# Fitting a minibinder to a Zn-ribbon OB-fold protein

The binder covers an exposed strand, a largely hydrophobic sheet face and the surrounding loops of its target, a Zn-ribbon domain-containing OB-fold protein from Actinomycetota. All structures and binding outcomes here are computed, not measured.

Target: MMKMDDWREKQELLVMDGRIKVPYRWFAGEVGTRYLESLRDQGVFLGTRCPQCGIVYHIPRRNCPDCFEECSEWVELGREGTLESYTVVRKHHPQLSVLPLPYGYGIIKLDGADTGFLHLIGEFDEEDLAVGARVEAVFSDAREGNILDVKYFRPTGGVE

Starting 84-residue minibinder: GDDDDEEFLRDFFQQLHLRLTELLNLFGDPDEVFDVSIVFESPNGVERVDFRGSSKNLALRVLAAIQNAPEDFDYVRIVIRKHH

A model of the two together, with the target as the first chain:
Amino acid sequence: MMKMDDWREKQELLVMDGRIKVPYRWFAGEVGTRYLESLRDQGVFLGTRCPQCGIVYHIPRRNCPDCFEECSEWVELGREGTLESYTVVRKHHPQLSVLPLPYGYGIIKLDGADTGFLHLIGEFDEEDLAVGARVEAVFSDAREGNILDVKYFRPTGGVE
Amino acid sequence: GDDDDEEFLRDFFQQLHLRLTELLNLFGDPDEVFDVSIVFESPNGVERVDFRGSSKNLALRVLAAIQNAPEDFDYVRIVIRKHH
């Protein structure tokens, strides 16, 4: 075990905790709140564009991580996208499984966005899943301002 | 109740999805390598999963590890660090 005086091992630490059986509180900030309200109220995916490099981020970011500029331009994105990578979940976990087996997780690049985001994949035959597959969002009828207001993405049958 | 369980799962998945997506956007180089440590606590003990992966597939590998968590876990901690 290296000593804690190695500065390289402390760089860009991401720490995430969750207590599963205690109510979990998350603060979205102004940008995240607008994003989740758009999903809840209008079924619209929003991104933000960096004014310097032009990258459209989804999920929207307040600041561009490359340019450090405020991403002040809001962009409406498509409900369809391209599957960039995926995995299929075949094992039930009593606390974590939110869809019937099998379901997937994918990195999905929405039309209009330059970045991918993570979400569930459902309603598929596994032969229809491939890198490059077209997918579309399936929205919940009972939305609460939560990322799961989009229940999952499903293949549309096209490959791009 | 049942509503509380559904709300709990929804909140956990919201945070997990959004944080992992932020990770994808924060680590712009898809070939950059990270060390990941995941600790699960349950009434019967502690389980730890450690792995090394590139930013390209890191989020999906974290999700896979979590899907194989002990069935009765009630706490999870995820730590991700750059590998130099």
């Amino acid at each position: 075990m290296m000593k804690m005086d190695d500065w390289r091992e402390k760089q860009e630490l991401l720490v995430m905790d969750g207590r599963i059986k205690v109510p979990y509180r998350w603060f979205a900030g102004e940008v995240g709140t607008r994003y989740l309200e758009s999903l809840r109220d209008q079924g619209v995916f929003l991104g933000t564009r960096c004014p310097q490099c032009g990258i459209v981020y989804h999920i929207p970011r307040r600041n561009c991580p490359d340019c450090f500029e405020e991403c002040s331009e809001w962009v409406e994105l498509g409900r369809e996208g391209t599957l960039e990578s995926y995995t299929v979940v075949r094992k039930h976990h009593p606390q974590l499984s939110v869809l019937p087996l099998p379901y997937g997780y994918g990195i999905i690049k929405l039309d209009g966005a330059d970045t991918g985001f993570l979400h569930l994949i459902g309603e598929f035959d596994e032969e229809d899943l491939a890198v490059g597959a077209r997918v579309e969002a399936v929205f919940s009828d009972a939305r609460e301002g939560n990322i799961l207001d989009v229940k999952y993405f499903r293949p549309t049958g096209g490959v791009e | 109740g049942d509503d509380d369980d559904e709300e709990f799962l929804r909140d956990f998945f919201q945070q997990l999805h959004l944080r992992l997506t932020e990770l994808l956007n924060l680590f712009g180089d898809p070939d950059e390598v990270f060390d990941v440590s995941i600790v699960f606590e349950s009434p019967n003990g502690v389980e730890r999963v450690d792995f090394r992966g590139s930013s390209k597939n890191l989020a999906l590998r974290v999700l896979a590890a979590i899907q194989n968590a002990p069935e009765d876990f009630d706490y999870v901690r995820i730590v991700i660090r750059k590998h130099h």

Each candidate mutates the baseline, the best design so far. Spelled-out residues are the binder's; three-letter names are the target's unless marked otherwise.

## 1. Position 21

Threonine 21, in helix 1, touches Ile59 and Phe117 and hydrogen-bonds to the Leu118 backbone. Might threonine 21 to valine wreck binding?

Yes, binding is predicted to worsen sharply, with no reliable bound structure. Valine is similar in shape but lacks the hydroxyl, suggesting that the hydrogen bond matters.

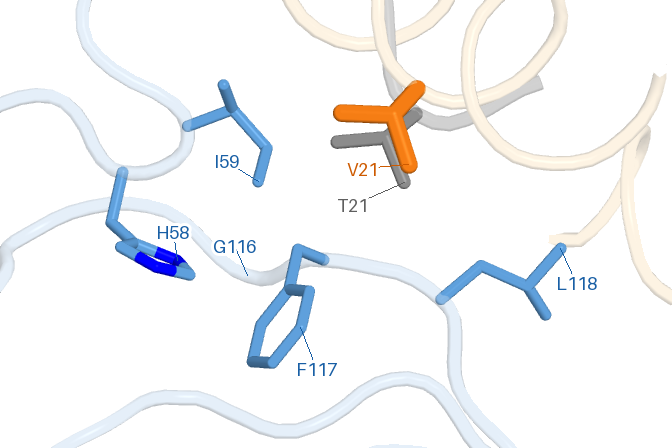
Threonine 21 to valine beside Ile59, Phe117 and Leu118, with the old side chain gray, the new orange and the target blue. Each close-up shows one of several predicted models, with close polar atoms joined by dashes; the text goes by what most predictions agree on, which may be fewer bonds.

## 2. Positions 15 and 66

Glutamine 15 rests on Met16 and Trp26; isoleucine 66 grazes His93 and Leu96. Do glutamine 15 to serine and isoleucine 66 to methionine weaken or strengthen the grip?

Neither; the predicted grip is essentially unchanged. Serine hydrogen-bonds to Tyr24, perhaps offsetting lost packing, while methionine remains peripheral.

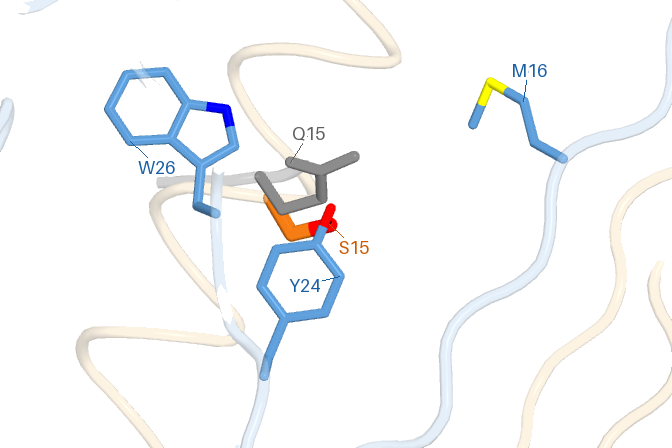
Glutamine 15 to serine near Met16, Tyr24 and Trp26.

## 3. Positions 14 and 21

Glutamine 14 hydrogen-bonds to Asn146 and the Ile147 backbone, as threonine 21 does to Leu118. Would glutamine 14 to valine with threonine 21 to phenylalanine compromise the hold?

Yes, severely, by prediction, and the binder cannot be placed with confidence. Neither new side chain can hydrogen-bond, a plausible cause, though their effects cannot be separated.

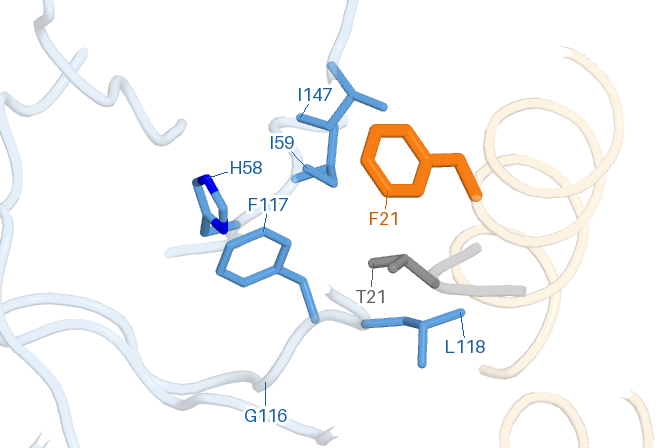
Threonine 21 to phenylalanine near Ile59, Phe117 and Leu118.

## 4. Position 28

Glycine 28, in the loop after helix 1, makes no lasting contact. Would glycine 28 to arginine bind better or worse?

Better, in the model, and it becomes the baseline. Arginine reaches Asp66, and this new salt bridge probably explains the gain. The binder's Asn25 also gains a hydrogen bond to Thr115.

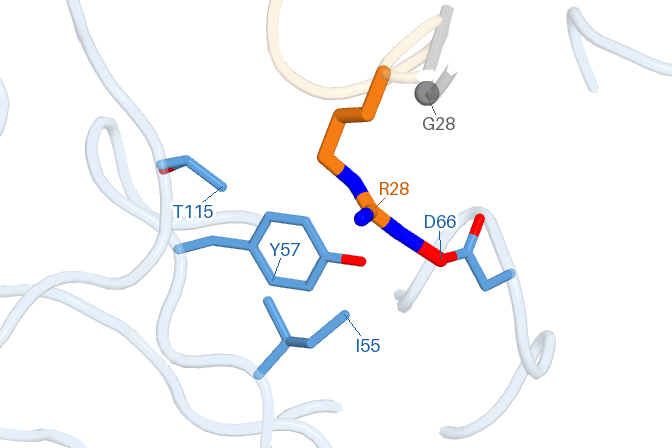
Glycine 28 to arginine near Tyr57, Asp66 and Thr115.

## 5. Positions 80 and 81

In strand 3, isoleucine 80 pairs with the Leu13 and Leu14 backbone, and arginine 81 salt-bridges Glu12. What is the effect of isoleucine 80 to phenylalanine with arginine 81 to aspartate?

Neutral, as predicted, so the baseline stands. Phenylalanine keeps the Leu14 pairing and reaches Met16; aspartate touches Leu13. The salt bridge seems dispensable, unless the added packing compensates.

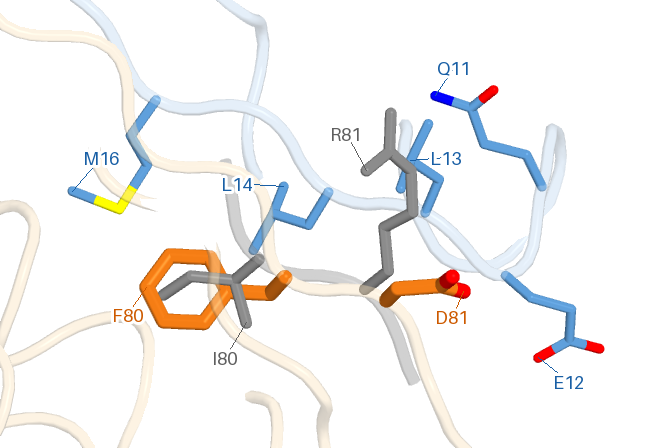
Isoleucine 80 to phenylalanine and arginine 81 to aspartate along Glu12, Leu13, Leu14 and Met16.

## 6. Positions 19 and 72

Arginine 19 lies against Leu14, and aspartate 72 brushes Gln95. Is it true that arginine 19 to histidine with aspartate 72 to tyrosine would impair recognition?

True, predicted recognition suffers. Histidine touches Leu14 and Met16, and tyrosine meets Gln95, but the binder's loop loses backbone hydrogen bonds to His93 and Gln95. That may be the cost, and either mutation could be responsible.

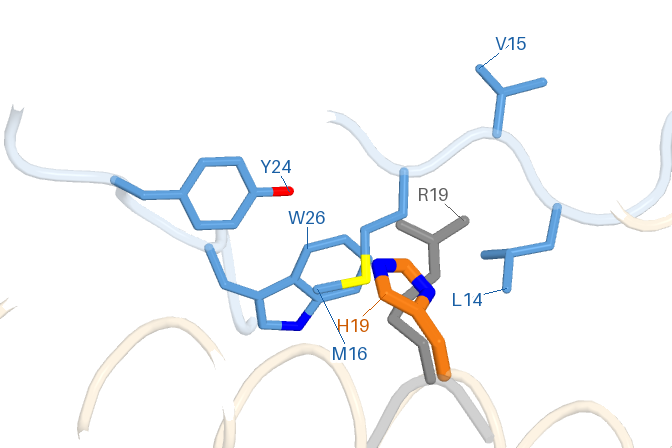
Arginine 19 to histidine near Leu14, Val15 and Met16.

## 7. Positions 10 and 27

Arginine 10 salt-bridges Glu144, and phenylalanine 27 touches Leu13. Should we worry about arginine 10 to lysine with phenylalanine 27 to histidine?

No, predicted binding holds steady. Lysine keeps the bridge and adds Leu148, while histidine still meets Leu13. Either positive side chain apparently suits Glu144.

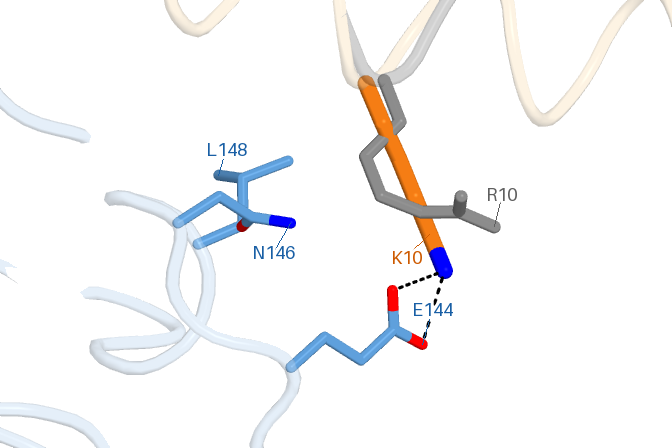
Arginine 10 to lysine near Glu144, Asn146 and Leu148.

## 8. Positions 8 and 81

Phenylalanine 8 sits against Arg19, Ile20 and Tyr24; arginine 81 pairs with Glu12. Do phenylalanine 8 to methionine and arginine 81 to tyrosine loosen or tighten the grip?

Neither, according to the model. Methionine shifts to Lys21, Val22 and Pro23, and tyrosine lies on Lys10 and Glu12. Both sites seem to accept alternative packing.

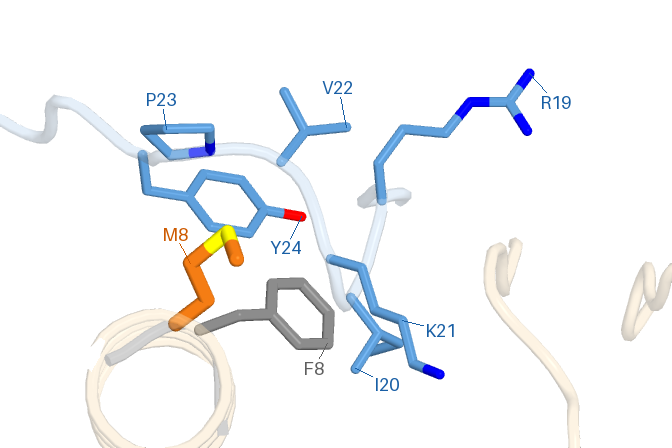
Phenylalanine 8 to methionine beside the stretch from Arg19 to Tyr24.

## 9. Positions 73 and 77

Phenylalanine 73 nestles among Ile20, His93 and Leu96; arginine 77 salt-bridges Asp17. Would phenylalanine 73 to tyrosine with arginine 77 to asparagine compromise the hold?

Unlikely; the predicted hold stays about the same. Tyrosine only skims Ile20 and Gln95, and asparagine touches Asp17 without a bridge. New contacts from the binder's Asp5 to Phe27 and Ala28 may compensate.

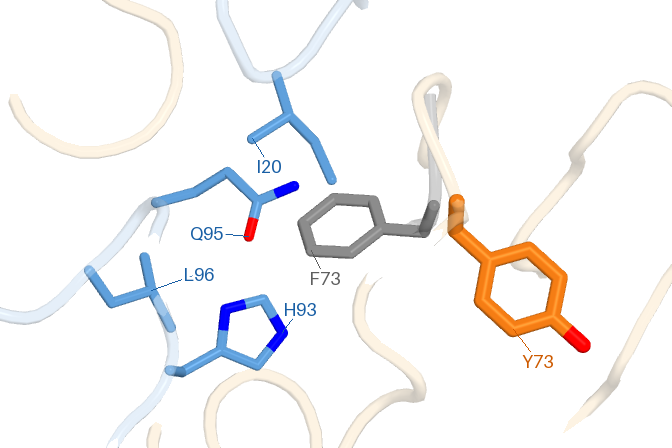
Phenylalanine 73 to tyrosine near Ile20, His93, Gln95 and Leu96.

## 10. Positions 8 and 71

Phenylalanine 8 still meets Arg19, Ile20 and Tyr24; glutamate 71 touches Pro94 and bonds through its backbone to Gln95. Would phenylalanine 8 to tyrosine with glutamate 71 to alanine bind better or worse?

Better, by prediction, and both enter the baseline. Alanine keeps glutamate's contacts, and tyrosine moves to Lys21, Val22 and Pro23. Methionine makes the same move in candidate 8 without benefit, so the shift alone does not explain the gain, and neither mutation can claim it.

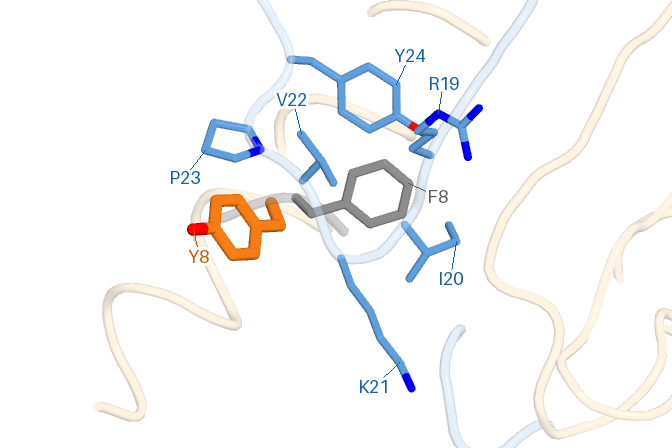
Phenylalanine 8 to tyrosine near Ile20, Lys21, Val22 and Pro23.

## 11. Position 59

Alanine 59, in helix 2, hardly reaches Ile107. What does alanine 59 to leucine do to binding?

The predicted effect is negative. Leucine presses against Ile107, but helix 1 contacts rearrange and the binder's Asn25 loses its hydrogen bond to Thr115. The extra bulk may displace that helix.

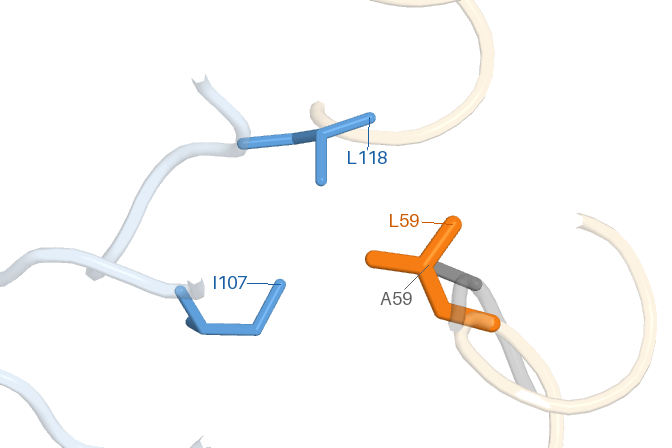
Alanine 59 to leucine near Ile107 and Leu118.

## 12. Positions 22 and 81

Glutamate 22 lightly touches Arg61, and arginine 81 bridges to Glu12. Glutamate 22 to leucine with arginine 81 to serine would impair recognition: true or false?

True, and the predicted loss is large. Leucine contacts Arg61 and serine touches Glu12, both without charge pairing. Since earlier candidates tolerate replacing arginine 81, suspicion falls on losing the acid near Arg61.

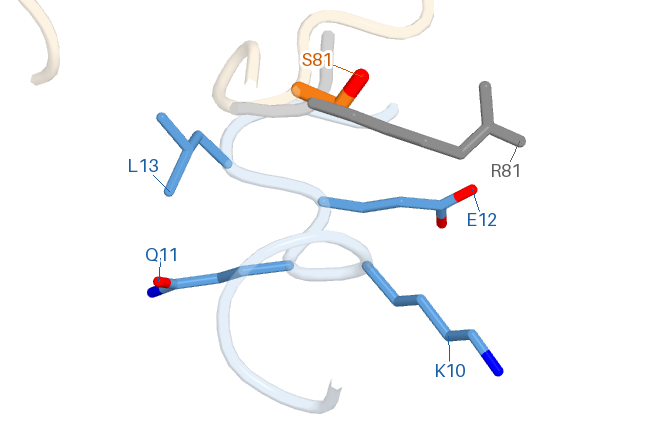
Arginine 81 to serine near Gln11, Glu12 and Leu13.

## 13. Position 19

Arginine 19 now touches Leu14 and hydrogen-bonds to the Val15 backbone. Is arginine 19 to glutamate cause for concern?

Yes, binding is predicted to fall steeply. Glutamate loses both contacts and touches Met16 instead. It cannot donate that hydrogen bond, and its charge may suit this strand, which carries Glu12 and Asp17, poorly.

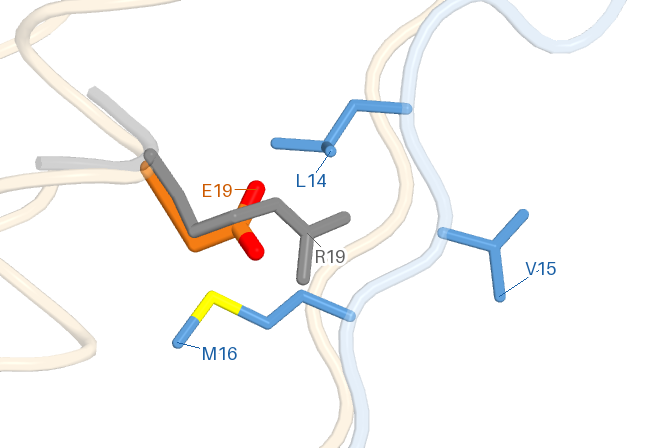
Arginine 19 to glutamate near Leu14, Val15 and Met16.

## 14. Positions 22 and 71

Glutamate 22 sits just within reach of Arg61, and alanine 71 rests on Pro94. Do glutamate 22 to glycine and alanine 71 to tyrosine weaken or strengthen the grip?

They greatly weaken the predicted grip, although tyrosine adds contacts with Lys91 and His93. Glycine removes the acid near Arg61 and may destabilize helix 1. Candidate 12 also implicates position 22, but neither isolates it.

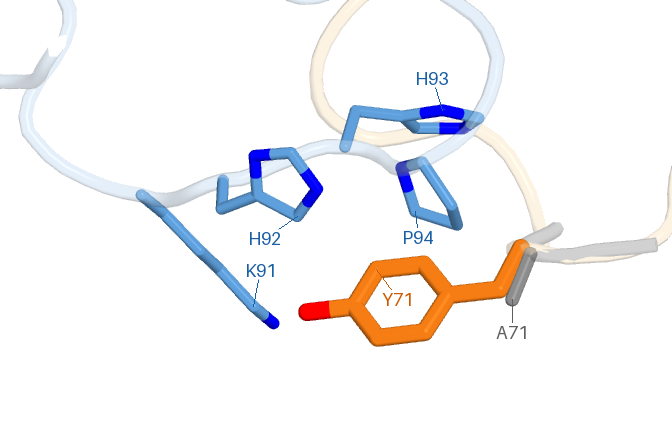
Alanine 71 to tyrosine near Lys91, His93 and Pro94.

## 15. Positions 17 and 26

In helix 1, histidine 17 meets Tyr105 and Leu120, and leucine 26 touches Pro65. Would histidine 17 to methionine with leucine 26 to arginine compromise the hold?

Unlikely; the predicted hold tightens, making this the baseline. Methionine contacts Tyr105, Leu118, His119 and Ile147, while arginine lies on Leu13. A flexible, nonpolar chain plausibly fits this hydrophobic patch better, though either mutation may contribute.

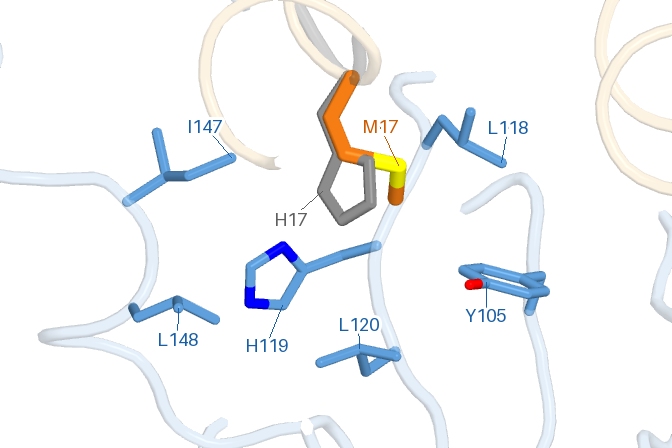
Histidine 17 to methionine among Tyr105, Leu118, His119 and Ile147.

## 16. Position 15

Glutamine 15 now touches only Met16. Would glutamine 15 to asparagine bind better or worse?

Worse, by prediction. Asparagine still meets Met16, but the binder's Ile78 loses its backbone pairing with Val15. Serine is tolerated in candidate 2, so shortening alone is no explanation, and the cause remains unclear.

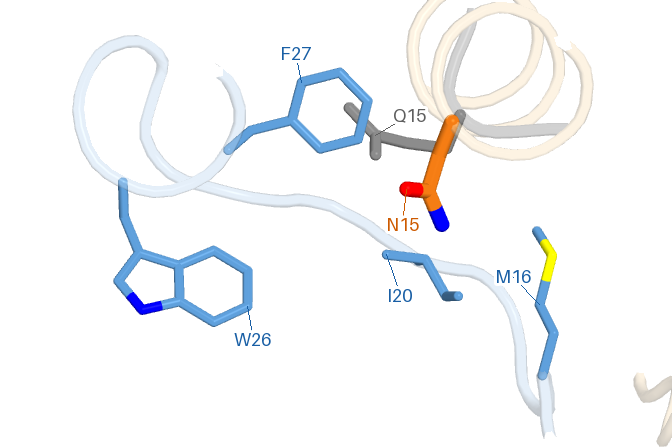
Glutamine 15 to asparagine near Met16, Ile20 and Trp26.

## What the target wants

Candidate 15 is best overall, predicted to bind far better than the start. It carries phenylalanine 8 to tyrosine, histidine 17 to methionine, leucine 26 to arginine, glycine 28 to arginine and glutamate 71 to alanine.

Final sequence: GDDDDEEYLRDFFQQLMLRLTELLNRFRDPDEVFDVSIVFESPNGVERVDFRGSSKNLALRVLAAIQNAPADFDYVRIVIRKHH

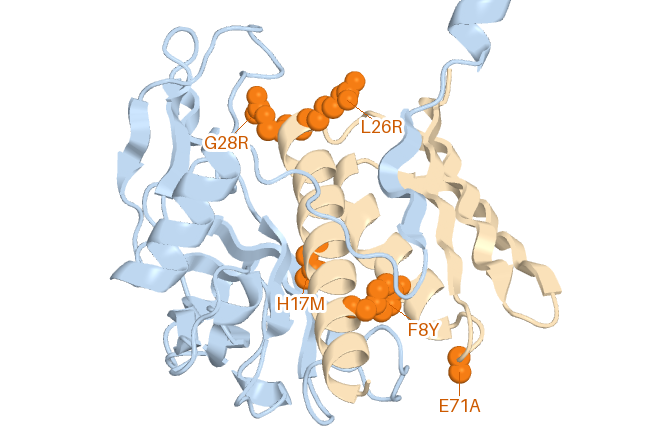
The final complex, with the target pale blue, the binder pale orange and the changed side chains as orange spheres.

The predictions favor covering the hydrophobic face around Tyr105, Ile107 and Leu118 with nonpolar side chains at binder positions 13, 17, 20, 24, 60 and 63, while strand 3 pairs with the target's exposed strand. They favor threonine 21 for its hydrogen bond to Leu118, arginine 28 facing Asp66, and arginine 19 beside Val15. Less certainly, they support a positive residue at 10 for Glu144, and glutamate 22, which salt-bridges Arg61 in the final model. Binder positions 8 and 81 appear adaptable.

The models argue against losing the hydroxyl at binder position 21, placing an acid at 19, enlarging alanine 59 to leucine or putting asparagine at 15.